# Redesigning a minibinder for an HPr-like protein

The target is the putative catabolite repression HPr-like protein from Kyrpidia spormannii.

Target sequence: MMTVQYLYSETVTVQRALTPEQTLEIVRMATRYDSEIQFRKYFFQGEAPLGGLTREANGKSVLGMLSLNLAKGDRVEIMTYGTDGDVALRTMVDFLQET

Starting binder: SSEEEEEEAAEANDRFIYELFKLALEEGVLDEEKEEIVREFIDFIDEKGSFNLSDEIIEYLENQGIFDVIDDYLLKKIQ

The two are predicted to dock like this:
């Protein structure tokens, strides 16, 4: 029997630079979900994207997420895949958008 | 200014990565080959006097499997 799973995604703009502690909290939250979680950081020149230039990290990887160096104004696409992917996505987006 | 705040946050993240590598050496979680790579990296940063990590260095360390080993250790600690 084949199981159908959905890919969920949402792009957000980071409101302020994330500290190592906040980045670790993202990873802690991500590890609670069964879904795969990927963060894709986009690079821009002014307001135009730099032709597909991206940097990706597994949301469950401490070093990967720290290496993204998410800062104010960064455009980040969060992609989830799995049975709890919709809840996982909402959790990640809400955390990035909290003050 | 927000540019200064962004620079400080980036340095904090890179410094935290450096400290995680030092912790991994202290805990003995890396095999001999990976330990040598991490020691060279630590020595390079210590001599350079700056924590700013280039994407090339990060990609190299990731491709050597160092991230996977350290992540496995850390995830056990943060759960």
């Amino acid at each position: 029997m084949m199981t159908v799973q959905y890919l969920y995604s949402e792009t957000v703009t980071v409101q302020r630079a994330l500290t190592p502690e906040q980045t670790l909290e993202i990873v802690r939250m991500a590890t609670r979900y069964d879904s795969e979680i990927q963060f894709r950081k986009y690079f821009f020149q002014g307001e135009a994207p730099l032709g597909g230039l991206t940097r990706e990290a597994n949301g469950k990887s401490v070093l990967g997420m720290l290496s993204l160096n998410l800062a104010k104004g960064d455009r980040v696409e969060i992609m989830t895949y799995g049975t709890d992917g919709d809840v996982a996505l909402r959790t990640m987006v809400d955390f990035l958008q909290e003050t | 200014s927000s540019e200064e705040e962004e620079e400080e946050a980036a340095e904090a993240n890179d410094r935290f990565i450096y400290e995680l590598f030092k912790l991994a050496l202290e805990e003995g979680v890396l095999d001999e080959e990976k330990e040598e790579i991490v020691r060279e990296f630590i020595d390079f940063i210590d001599e350079k006097g700056s924590f700013n990590l280039s994407d090339e260095i990060i990609e190299y360390l990731e491709n050597q499997g160092i991230f996977d080993v350290i992540d496995d250790y850390l995830l056990k600690k943060i759960q």

Every structure and binding outcome here is computed rather than measured.

## Design 1: A12D

Does A12D bind at least as well as the reference, the best design so far?

Result: Yes, it is predicted to match it. In the binder's first helix, A12 rests against target P20, while aspartate only grazes it. That small contact seems dispensable. The starting binder remains the reference.

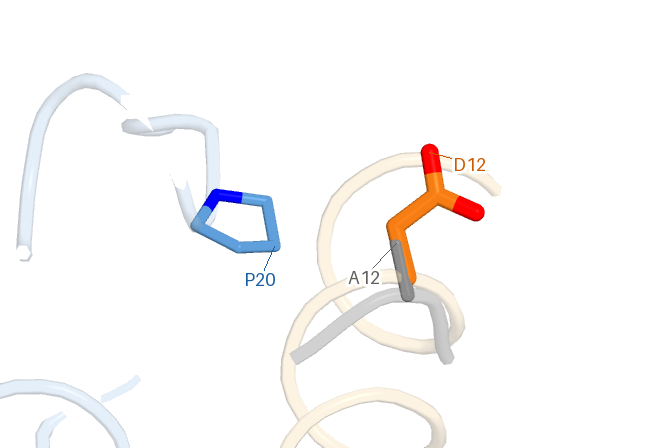
A12D beside target P20, with the old side chain gray, the new one orange and target residues blue. Here and below, any dashes link polar atoms that lie close in one sampled model; the text follows the consensus of the predictions, so the two can differ.

## Design 2: F67I

Is F67I bad news for binding?

Result: Yes, predicted binding suffers. Both side chains reach target L63 from the fourth helix, and binder I78 even gains contact with target V27. The contacts don't explain the loss, though a flat ring may fill this space better. F67 stays.

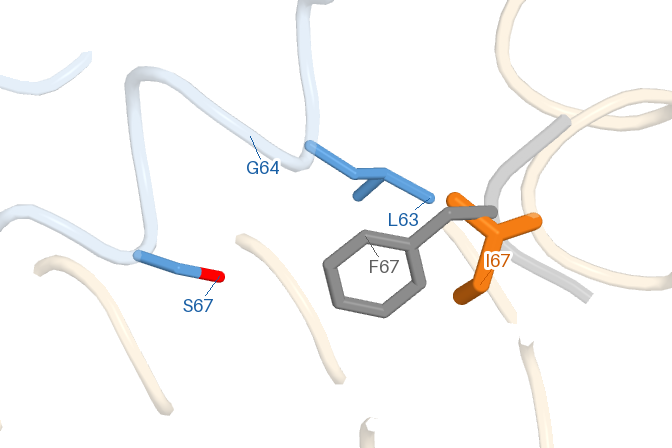
F67I near target L63, G64 and S67.

## Design 3: A12L+L75E

Does A12L+L75E make a better or a worse binder?

Result: A worse one, by prediction. Leucine 12 still meets target P20, but glutamate 75, in the fourth helix, gives up leucine's light contact with target V27, T31, K60 and V62. New polar contacts elsewhere don't compensate. Neither change can be blamed alone, and both are dropped.

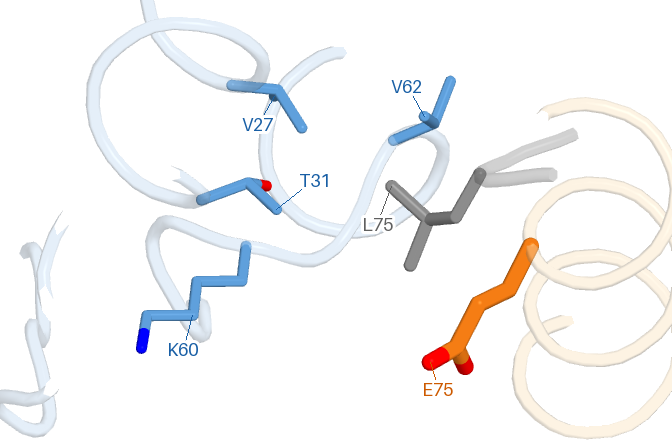
L75E near target V27, T31, K60 and V62.

## Design 4: D71E

After D71E, how well does the binder bind?

Result: Far less well, the prediction says, and its position becomes uncertain. From the fourth helix, D71 hydrogen-bonds to target S61 and the backbone of V62 and L63, apparently capping the start of a target helix. Glutamate keeps the charge, but its extra carbon probably misplaces it. D71 stays.

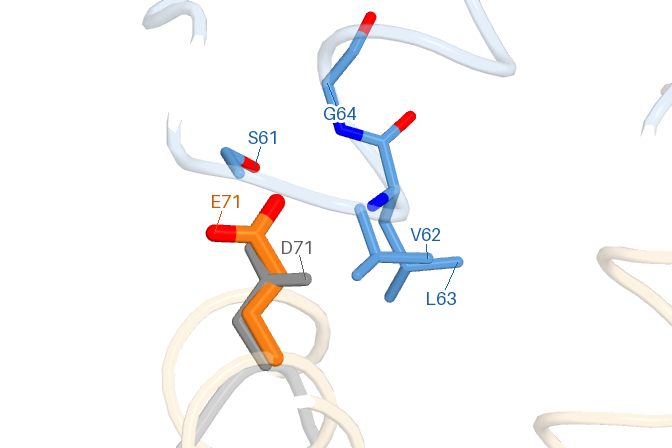
D71E, overlaid on the reference pose, near target S61, V62, L63 and G64.

## Design 5: E6S+D71S

Does E6S+D71S hold its own against the reference?

Result: No, it is predicted to fall far short, with no reliable placement. E6, in the first helix, lies against target K72 in the reference. Serine at 71 is probably too short, besides being uncharged, to reproduce aspartate's hydrogen bonds, although E6S may also contribute. Neither is kept.

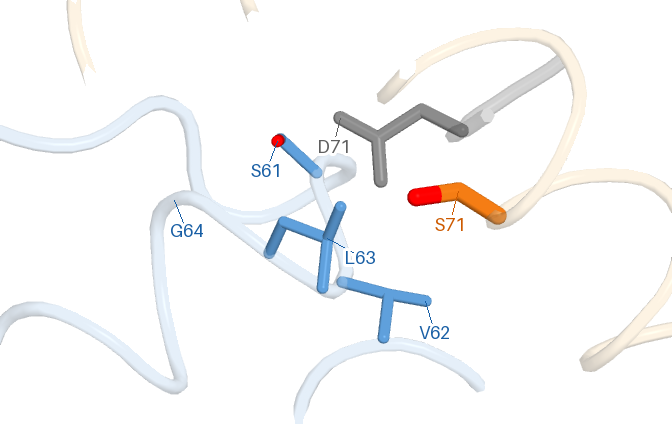
D71S near target S61, V62, L63 and G64.

## Design 6: L20D+Q79F

Does L20D+Q79F spell trouble for binding?

Result: Yes, predicted binding drops sharply, and the docking is unresolved. Binder L20, in the first helix, brushes target V62, L63 and L66, while the terminal Q79 brushes target T31. A charge facing that hydrophobic patch is plausibly costly, but the changes are not separated. Both are discarded.

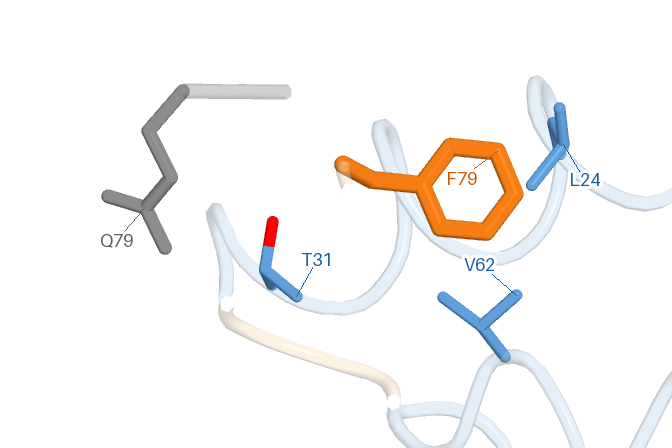
Q79F, overlaid on the reference pose, near target L24, T31 and V62.

## Design 7: A12E+F21S

Is the binder better or worse with A12E+F21S?

Result: Much worse, as modelled. Glutamate 12 keeps contact with target P20, whereas serine 21, also in the first helix, loses phenylalanine's hold on target L63. Since position 12 tolerates aspartate, the missing ring is the likelier cause, though this is unproven. The reference stands.

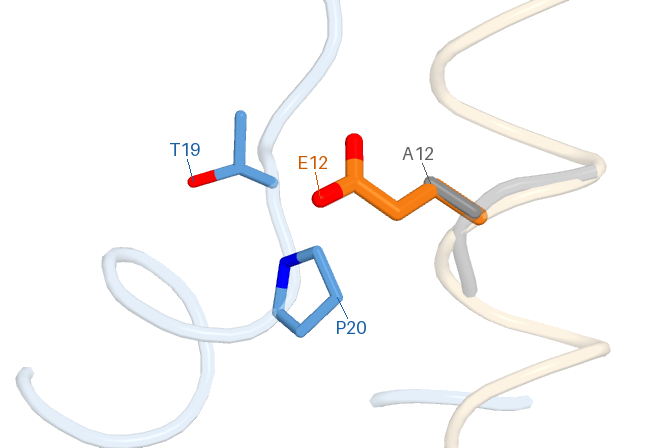
A12E near target T19 and P20.

## Design 8: I17H

How well does the binder bind with I17H?

Result: It is expected to bind far less well, and no dependable pose emerges. I17 extends from the first helix onto target L63 and L66. A polar ring probably suits these leucines poorly in both shape and chemistry. I17 stays.

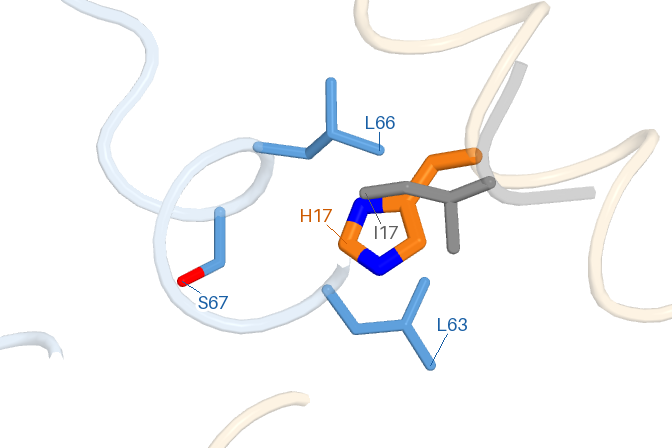
I17H near target L63, L66 and S67.

## Design 9: F16L

Does F16L measure up to the reference?

Result: Yes, and it is predicted to surpass it. In the first helix, F16 touches target P20, L24 and L66, while leucine keeps only L66. However, binder N13 now meets target L66, binder L20 settles onto target L63, and binder E6 hydrogen-bonds to the target K72 backbone. Less bulk may let the helix seat better. This becomes the reference.

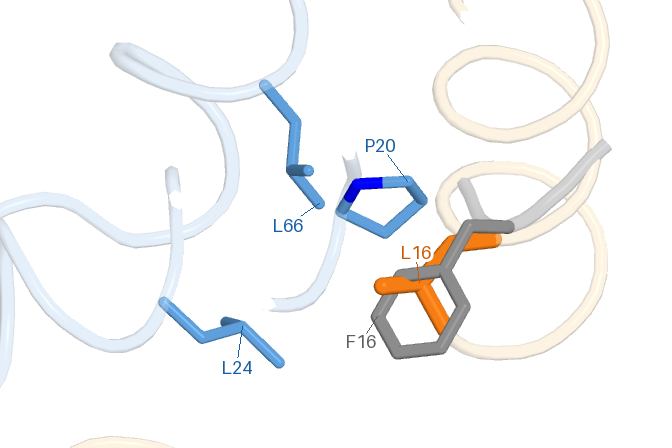
F16L near target P20, L24 and L66.

## Design 10: E62F+D71I

Is E62F+D71I harmful to binding?

Result: Yes, severely in the prediction, which cannot place the binder with confidence. Phenylalanine cannot keep the salt bridge from E62, in the third helix, to target R55. Isoleucine cannot make D71's side-chain hydrogen bonds to target S61, V62 and L63. Either loss could matter, and both changes are dropped.

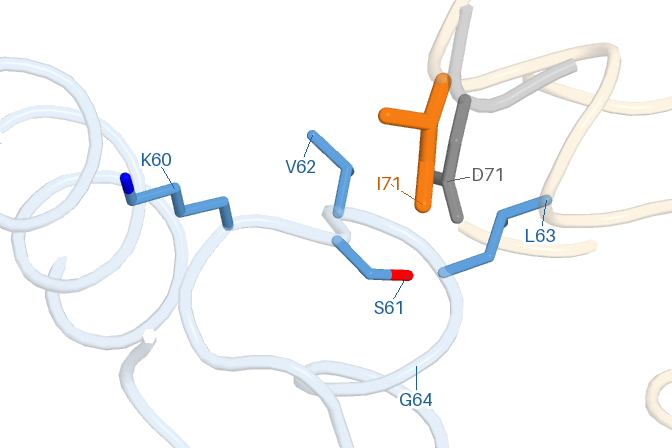
D71I, overlaid on the reference pose, near target K60, S61, V62, L63 and G64.

## Design 11: L16A+L20F

Does L16A+L20F yield a better or a worse binder?

Result: A better one, by prediction. Alanine 16 touches target P20 as well as L66. One helical turn along, phenylalanine 20 spreads over target V62, L63 and L66, where leucine meets only L63. Binder D71 and L74 also gain packing there. The smaller residue may make room for the larger, though neither is tested alone. This pair sets the new reference.

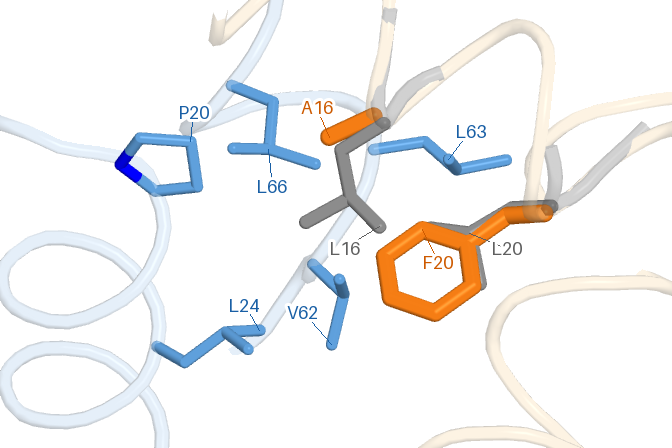
L16A+L20F near target P20, L24, V62, L63 and L66.

## Design 12: E6R+D14N

After E6R+D14N, how does binding compare?

Result: It is expected to be stronger. Arginine 6 retains the hydrogen bond to the target K72 backbone, lies against target A71 and forms a salt bridge with target D74, despite the like charge of target K41 nearby. Asparagine 14, in the same helix, loses aspartate's hydrogen bond to target N69. The salt bridge is a plausible source of the gain, but is not isolated. Both changes enter the reference.

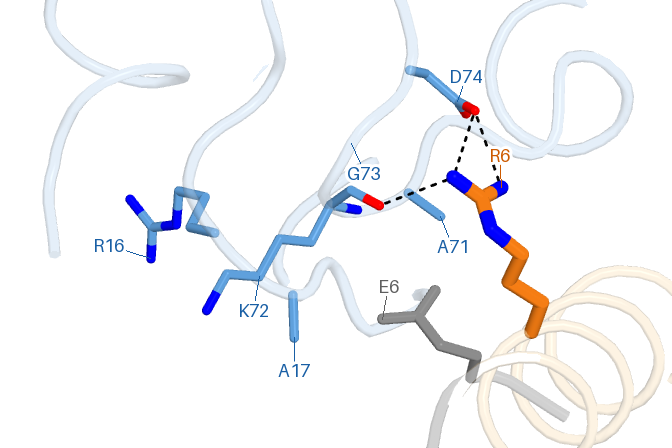
E6R near target A71, K72, G73 and D74.

## Design 13: A9L+L75H

Is A9L+L75H at least as good as the reference?

Result: Yes, it is predicted to be level. Leucine 9 reaches from the first helix to target N69 and A71, where alanine has no lasting contact. Histidine 75 replaces leucine's glancing contacts with a hydrogen bond to the target K60 backbone. Binder I17 loses target L63, perhaps offsetting these additions. The reference is unchanged.

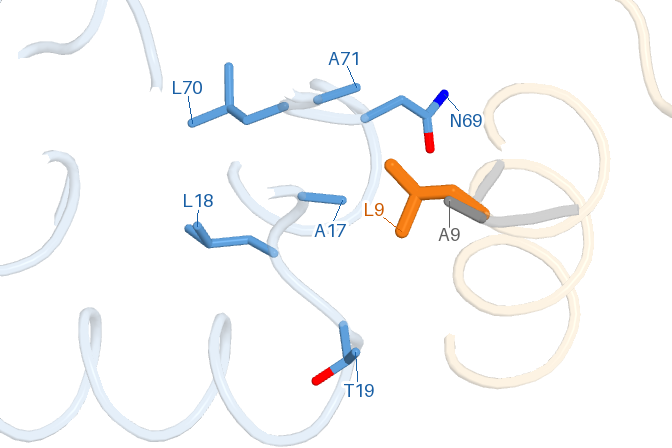
A9L near target N69, L70 and A71.

## Design 14: D43S

Is D43S bad news for binding?

Result: No, the prediction is neutral. Position 43 lies in the second helix, away from the target, and neither residue makes a stable contact with it. The change is not adopted.

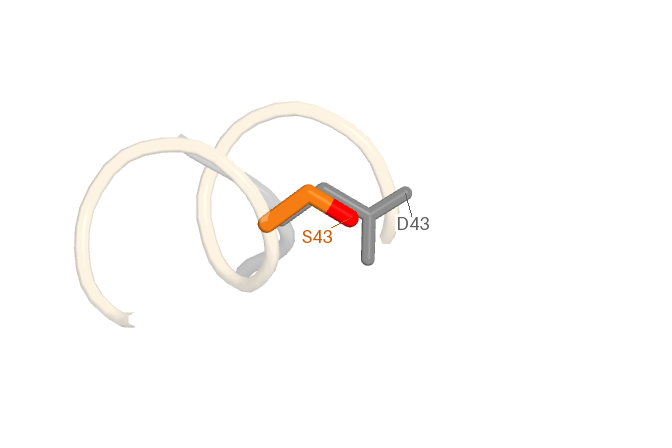
D43S, with no target residue close enough to draw.

## Design 15: A9L

Does A9L alone make the binder better or worse?

Result: Neither; predicted binding stays comparable. Leucine again reaches target N69 and A71, while binder F67 loses contact with target S67. Extra packing on this target loop seems to bring no net benefit. A9 stays.

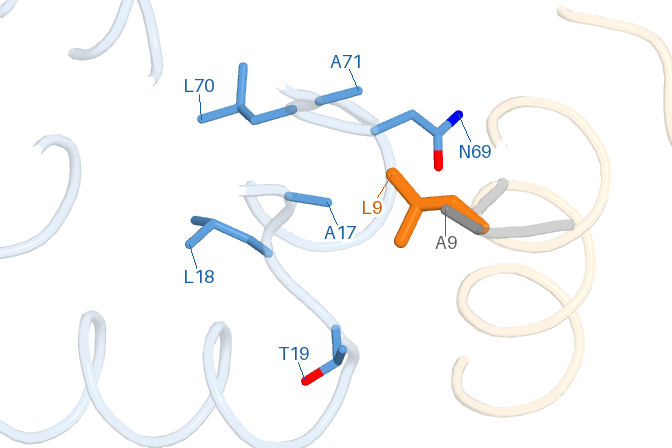
A9L beside target N69, L70 and A71.

## Design 16: E11A+L75H

How well does the binder bind after E11A+L75H?

Result: About as well as before, by prediction. Position 11, in the first helix, has no consistent target contact with either residue. Histidine 75 again bonds to the target K60 backbone, and binder I17 again loses target L63. Neither change is kept.

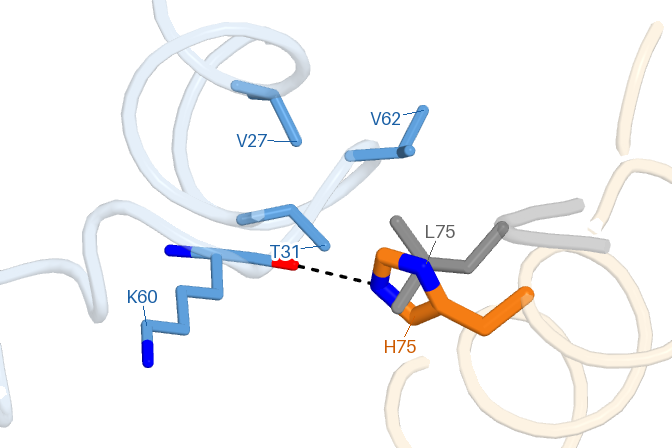
L75H near target V27, T31, K60 and V62.

## Design 17: N63S+L75H

Does N63S+L75H keep pace with the reference?

Result: Yes, it is predicted to match it. Binder position 63, in the third helix, engages the target as neither asparagine nor serine. Histidine 75 bonds to the target K60 backbone, this time without costing binder I17 its contact, so the bond itself appears to add little. The reference stands.

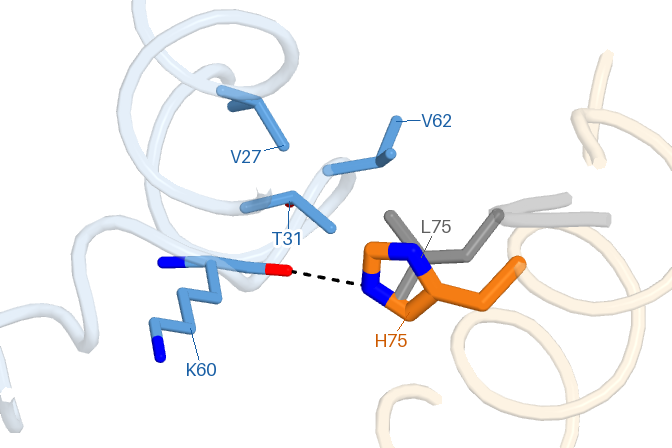
L75H beside target V27, T31, K60 and V62.

## What this target wants

The best is design 12, carrying E6R+D14N+F16A+L20F relative to the start. It is predicted to bind far better than the starting binder, with a confidently modelled interface.

Final binder: SSEEEREEAAEANNRAIYEFFKLALEEGVLDEEKEEIVREFIDFIDEKGSFNLSDEIIEYLENQGIFDVIDDYLLKKIQ

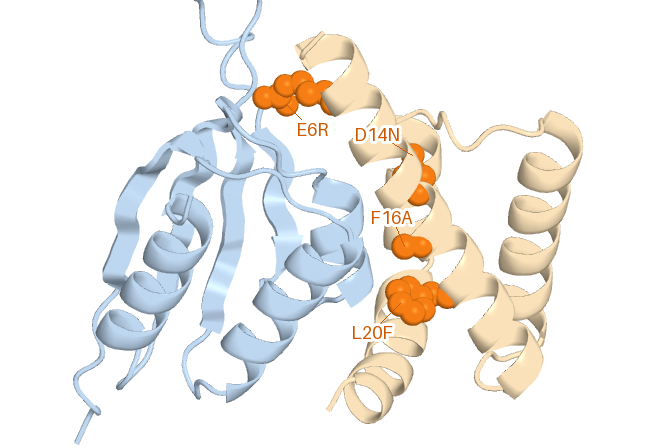
The final complex, with the target pale blue, the binder pale orange and side chains that differ from the start as orange spheres.

The predictions favor a hydrophobic face around target V62, L63 and L66, supplied by binder I17, F20, F21, F67, I70 and L74. They prefer rings at 21 and 67, an aliphatic residue at 17, and a small residue at 16 paired with phenylalanine at 20.

They also favor aspartate at binder position 71, bonding to target S61 and the adjoining backbone. Every design that replaces it fares far worse, even with glutamate. At the edges, the best model pairs binder R6 with target D74, D55 with target R55, and N13 with target N69.

The predictions argue against bulk at binder position 16 and against polar replacements at 17, 20 and 21, although the evidence for the last two comes from paired changes. Added contacts at 9 and 75, and the changes tried at 11, 43 and 63, offer no predicted gain.